Client: The target is the KHA domain of potassium channel AKT2 from Oryza sativa subsp. japonica.

Target sequence: RVSIYRGHPFVRNRSSEAGKLINLPGTMEEFRIIIEEKLKVDARKTLIMNDEGAEIDSIDVIRDNDKLFIVTEEHMTAVASMDSVSGS

Starting minibinder sequence: LSEEEIREQREIVEFFLQYMYALADHFARKAPSLRPKARRLRRYLRKYERYSERIDAGGLSERERRRLRRRRKRARLEIERLYYELRREASQ

A model of the two together, with the target as the first chain:
């Protein structure tokens, strides 16, 4: 089992979002499907990192009780929406 | 804008900057060949930050505010372009 967290491991976590415990699948493709369903993100646009900031690109290097950080593009989406508001 | 809306926008900007600075550092560490573009990304992040600070400081006419928001948006678009180029190059 591993814990997945939304966000970058080195960006101050607001601590409002707890990790989600999942059973580790046999392939990275299955893992990205689980990530997409559990976190409601486009998993193809994510970087997966461990708590030391190393990018994870193979299921074989993930160990039981690892903390994995799913680095999304939500920061860009939010700021783009803000910049697009006319006159505000 | 209400004070609450201003606070929310400031939080969005701070989150964006923290996230993107961390990603720029990630790319710079990943490969020496990515360092020039990661440095350029950081330069545009500093531009975005400065424009946002000027907007937040207030005391601007509506025309001045619109001009700064356009410049900030242009900086964001360049940040986005550099980020995706770095992502593409890092996966090669």
């Amino acid at each position: 089992r591993v814990s997945i967290y939304r966000g970058h491991p080195f960006v101050r976590n607001r601590s409002s979002e707890a990790g989600k415990l999942i059973n580790l699948p046999g392939t990275m493709e299955e893992f990205r499907i689980i990530i997409e369903e559990k976190l409601k993100v486009d998993a193809r646009k994510t970087l997966i990192m461990n708590d030391e900031g190393a990018e994870i690109d193979s299921i074989d290097v993930i160990r039981d009780n690892d903390k994995l950080f799913i680095v999304t593009e939500e920061h860009m989406t939010a700021v783009a929406s803000m910049d697009s508001v006319s006159g505000s | 804008l209400s004070e609450e809306e201003i606070r929310e926008q400031r939080e969005i900007v701070e989150f964006f900057l923290q996230y993107m600075y961390a990603l720029a550092d990630h790319f710079a560490r990943k490969a020496p060949s990515l360092r020039p573009k990661a440095r350029r990304l950081r330069r545009y992040l500093r531009k975005y930050e400065r424009y946002s600070e000027r907007i937040d400081a207030g005391g601007l006419s509506e025309r001045e505010r619109r001009r700064l928001r356009r410049r900030r948006k242009r900086a964001r678009l360049e940040i986005e372009r550099l980020y995706y180029e770095l992502r593409r190059e890092a996966s090669q």

Consultant: All structures and effects on binding discussed here are computed by a model, not measured.

Client: What happens when binder Lys73 changes to His?

Consultant: Predicted affinity decreases sharply. Lys73, on helix 3, rests against target Asp83, and with His the model cannot place the binder reliably. A shorter, mostly neutral side chain probably suits this acidic spot poorly. The starting design remains our template, the best so far.

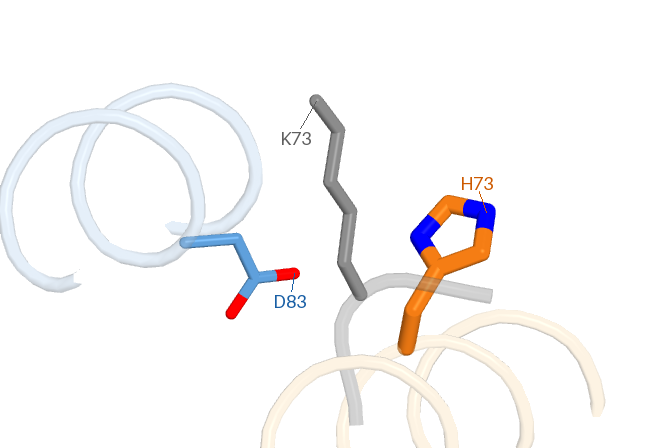
Binder Lys73 to His beside target Asp83, with the old side chain gray, the new one orange and the target blue. Only one of the repeated predictions is pictured each time, with dashes for its possible hydrogen bonds; the text follows the consensus of the predictions, so the two can differ.

Client: What about Gln9 to Leu, Ile12 to Leu and Gln18 to Glu?

Consultant: The set is disfavored by the calculation and dropped. On helix 1, Gln9 touches target Met82, Ile12 covers target Ala78, Val79 and Met82, and Gln18 grazes target Val11. No dependable complex emerges afterward, so the cause is unclear.

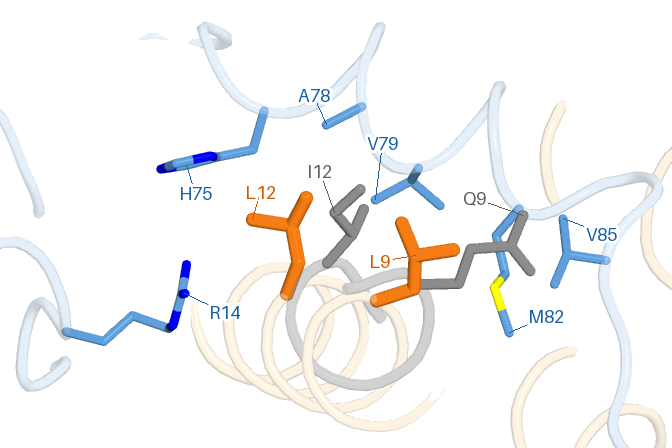
Binder Ile12 to Leu and Gln9 to Leu, near target Ala78, Val79 and Met82.

Client: And Tyr19 to Glu with Arg87 to Gln?

Consultant: That design is predicted to bind far worse, so the template stays. Tyr19, on helix 1, lies against target His8, Val71 and His75 and hydrogen-bonds to the Thr72 backbone. Arg87, on helix 3, touches target Leu47 and forms a salt bridge with target Glu73. The new arrangement is uncertain, but losing either the ring or the charge pair could matter.

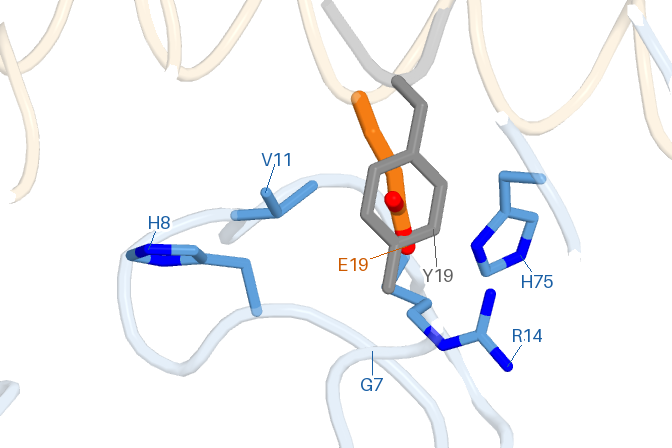
Binder Tyr19 to Glu near target His8, Val11 and His75, with the old binder overlaid on the new pose.

Client: How does Tyr19 to Lys fare alongside Lys30 to Arg?

Consultant: The predicted effect is strongly negative, and neither is kept. Lys30, in a binder loop, pairs with target Glu55 in the template; the variant has no trustworthy placement. Since Arg preserves that charge, I suspect position 19 tolerates charge poorly, though neither round isolates it.

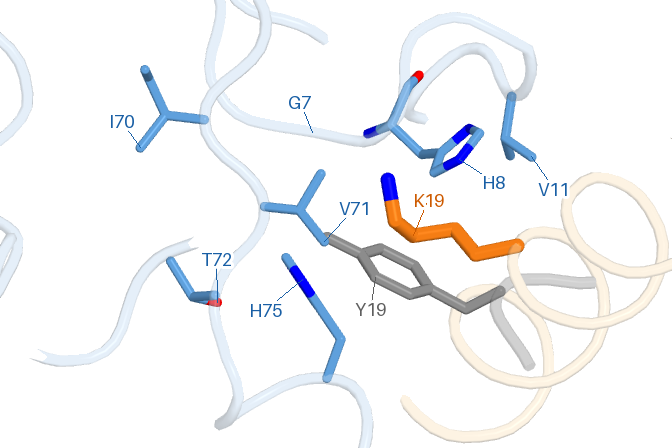
Binder Tyr19 to Lys among target His8, Val71 and His75.

Client: What of Phe15 to Ala, His26 to Glu and Arg69 to Thr?

Consultant: Predicted affinity is about unchanged, and the template stands. On helix 1, Ala15 gives up most of the ring's packing against target Glu74 and His75. Position 26 trades target Met49 for Phe10 and a salt bridge with Arg12. On helix 3, Thr69 loses a hydrogen bond to the target's Val85 backbone. The binder also shifts, and gains may offset losses.

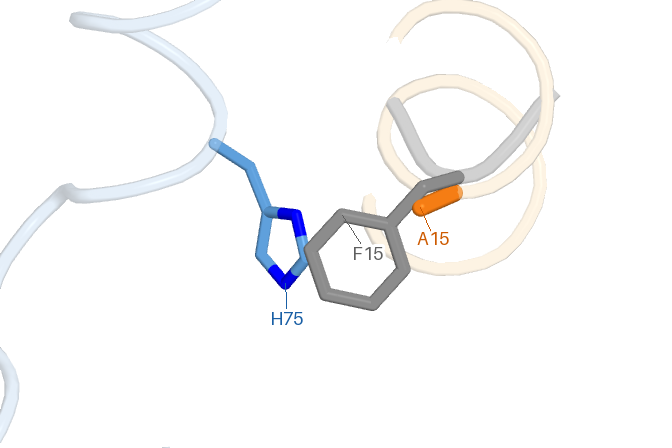
Binder Phe15 to Ala beside target His75, with the old binder overlaid on the new pose.

Client: Suppose we take Val13 to Phe, Gln18 to Tyr and Arg72 to His?

Consultant: That design is much less likely to bind, by the model, and is set aside. Val13, on helix 1, contacts target Met82, Gln18 brushes target Val11, and Arg72, on helix 3, forms a salt bridge with target Asp83. Crowding or the lost charge could be responsible, but there is no reliable new structure to consult.

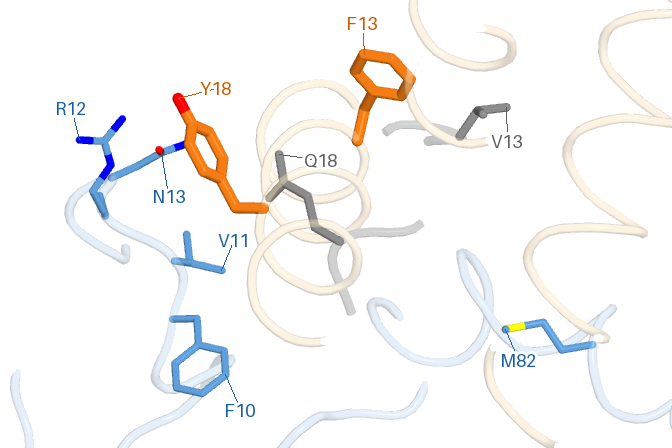
Binder Gln18 to Tyr and Val13 to Phe, with target Val11 and Met82.

Client: And Arg72 to Ala alone?

Consultant: It is strongly disfavored by the calculation, so Arg stays. Ala cannot form the salt bridge to target Asp83, and the model finds no convincing fit. Together with the Lys73 result, this suggests that the template depends on positive charge near that aspartate.

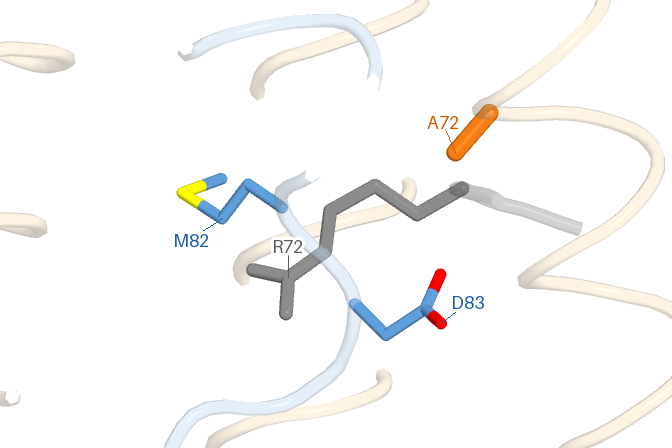
Binder Arg72 to Ala near target Met82 and Asp83.

Client: What do Phe15 to Tyr and Ala75 to Val do?

Consultant: Predicted affinity increases, and both enter the template. Tyr15 keeps the ring against target His75, adds packing with target Val11 and Arg14, and hydrogen-bonds to target Glu74, which Phe only touched. Binder position 75, on helix 3, makes no lasting target contact either way. The added hydroxyl is a plausible explanation, but an indirect contribution from the valine remains possible.

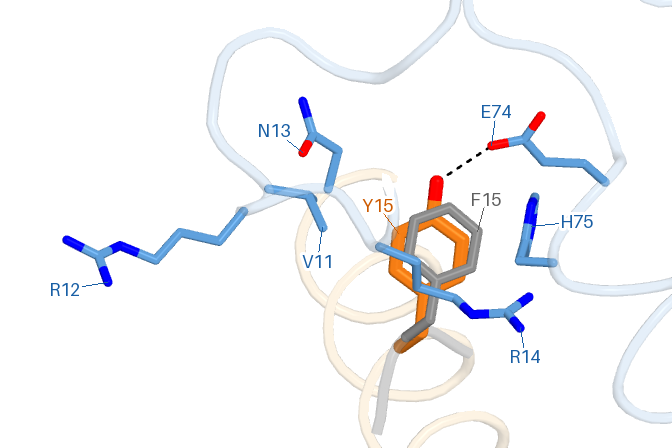
Binder Phe15 to Tyr among target Val11, Arg14, Glu74 and His75.

Client: How about Gln18 to Ile?

Consultant: The predicted effect is roughly neutral, so Gln stays. Both side chains lean on target Val11, while neighboring contacts rearrange with gains and losses. Extra hydrophobicity here seems to offer little.

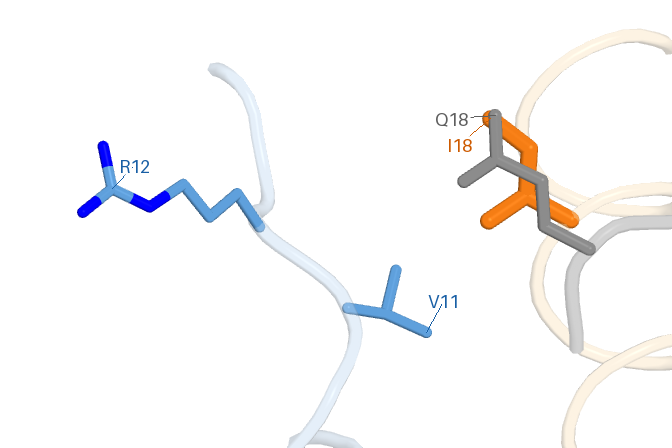
Binder Gln18 to Ile beside target Val11 and Arg12.

Client: And a round with Tyr15 to Glu, Tyr48 to Phe and Tyr84 to Arg?

Consultant: It is predicted to bind about equally well, leaving the template as it is. Glu15 exchanges ring packing for a salt bridge with target Arg14, but sits near the like charge of target Glu74. Phe48, on helix 2, loosens the contact with target Val79. On helix 3, Arg84 forms a salt bridge with target Glu73, replacing a hydrogen bond to it and packing against target Glu73 and Met76. These trades may cancel.

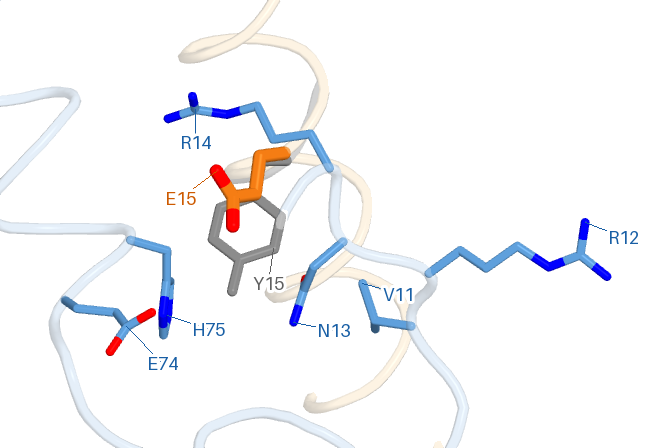
Binder Tyr15 to Glu near target Arg14, Glu74 and His75.

Client: What follows from Tyr19 to Met?

Consultant: Predicted affinity increases greatly, and this becomes the template. Tyr19 touches target Gly7, His8, Val71 and His75, whereas Met settles against His8, Val11 and His75. A flexible, nonpolar chain probably fits this site better than a rigid ring. That also agrees with the poor predictions for designs carrying Glu or Lys here, which are flexible but charged.

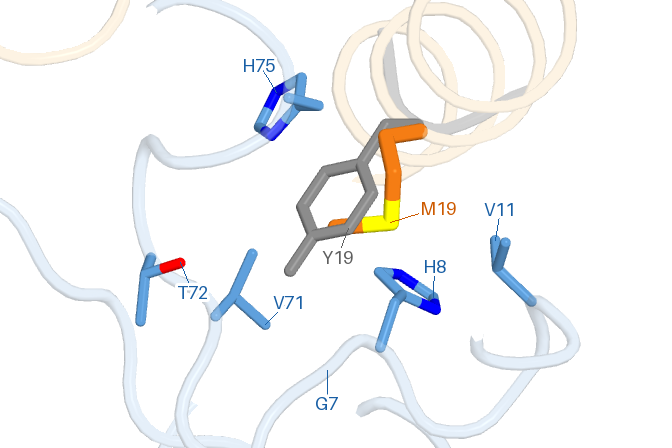
Binder Tyr19 to Met among target His8, Val11, Val71 and His75.

Client: And Arg87 to Trp?

Consultant: The variant is predicted to bind worse, so Arg remains. Trp lies along target Lys45, Thr46 and Leu47, but forfeits arginine's hydrogen bond to the target's Thr46 backbone and its salt bridge with Glu73. Broader packing apparently does not repay those polar interactions.

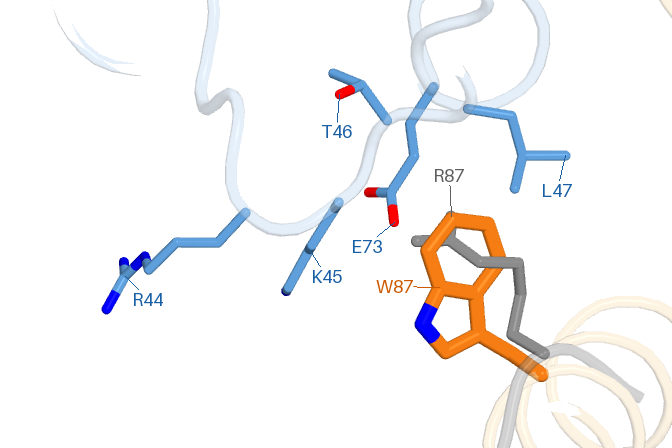
Binder Arg87 to Trp near target Lys45, Thr46, Leu47 and Glu73.

Client: What about Tyr48 to Phe, Arg69 to Met and Tyr84 to His?

Consultant: The predicted effect is slightly positive, and all three join the template. Phe48 still touches target Val79 but loses a hydrogen bond to target Asp83. Met69 gives up a hydrogen bond to the target's Ser88 backbone and only skims Met82 and Asp83. His84 keeps the hydrogen bond to target Glu73 without tyrosine's packing. Elsewhere, binder Tyr83 gains contact with target Glu73, and binder Arg72 loses its salt bridge. These contacts do not readily explain the small gain.

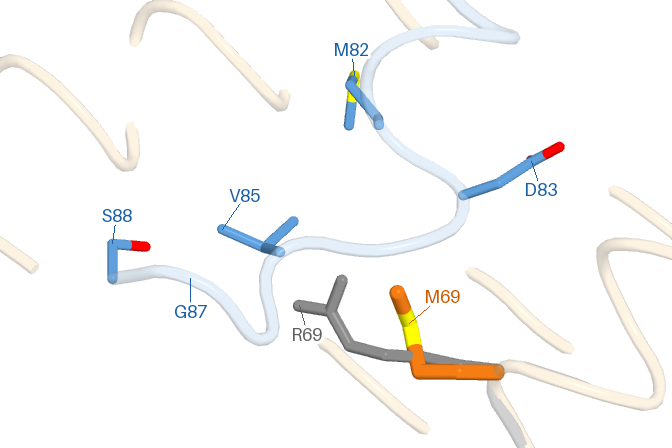
Binder Arg69 to Met near target Met82, Asp83 and Ser88.

Client: How does Lys30 to His come out?

Consultant: It is disfavored by the calculation, and Lys is retained. The salt bridge with target Glu55 dwindles to a glancing contact, probably because His lacks lysine's reach and dependable charge.

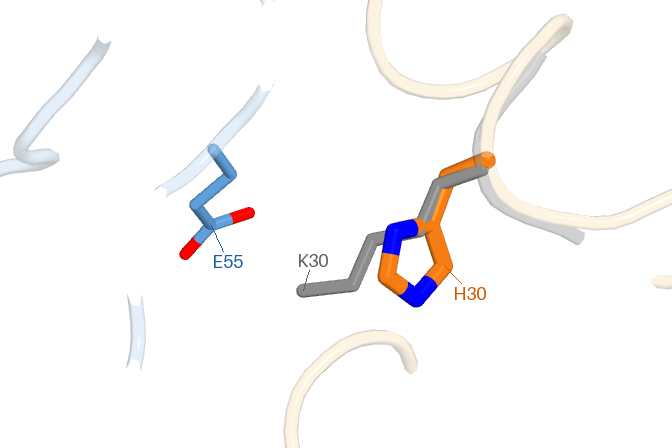
Binder Lys30 to His beside target Glu55.

Client: Which design is best overall?

Consultant: The current template, which is predicted to bind far better than the start and has a confidently modelled interface. It carries Phe15 to Tyr, Tyr19 to Met, Tyr48 to Phe, Arg69 to Met, Ala75 to Val and Tyr84 to His.

Final sequence: LSEEEIREQREIVEYFLQMMYALADHFARKAPSLRPKARRLRRYLRKFERYSERIDAGGLSERERRRLMRRRKRVRLEIERLYHELRREASQ

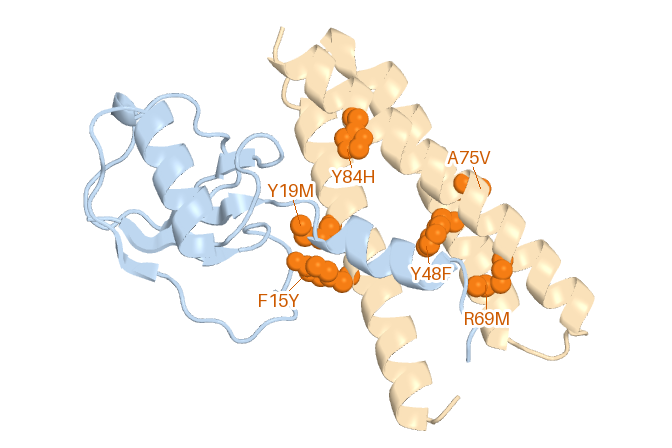
The whole final complex, with the target pale blue, the binder pale orange and side chains that differ from the start as orange spheres.

Client: So what does this target want from a binder?

Consultant: The predictions favor a nonpolar face against the target helix bearing His75, Met76, Val79 and Met82, supplied by binder Ile12, Val13, Phe16, Met20 and Phe48. The clearest preference is for flexible, uncharged Met at binder position 19, between target His8, Val11 and His75. Tyr suits binder position 15, although designs with other residues there hold level, and binder position 84 accepts several hydrogen-bond donors facing target Glu73.

Around that face, the predictions favor long, positive binder side chains: Lys30 toward target Glu55; Arg72, Lys73 and the unvaried Arg76 near target Asp83; and Arg87 toward the target backbone from Arg44 to Thr46. They argue against His at binder positions 30 or 73, Ala at 72, Trp at 87 and, less directly, charge at 19.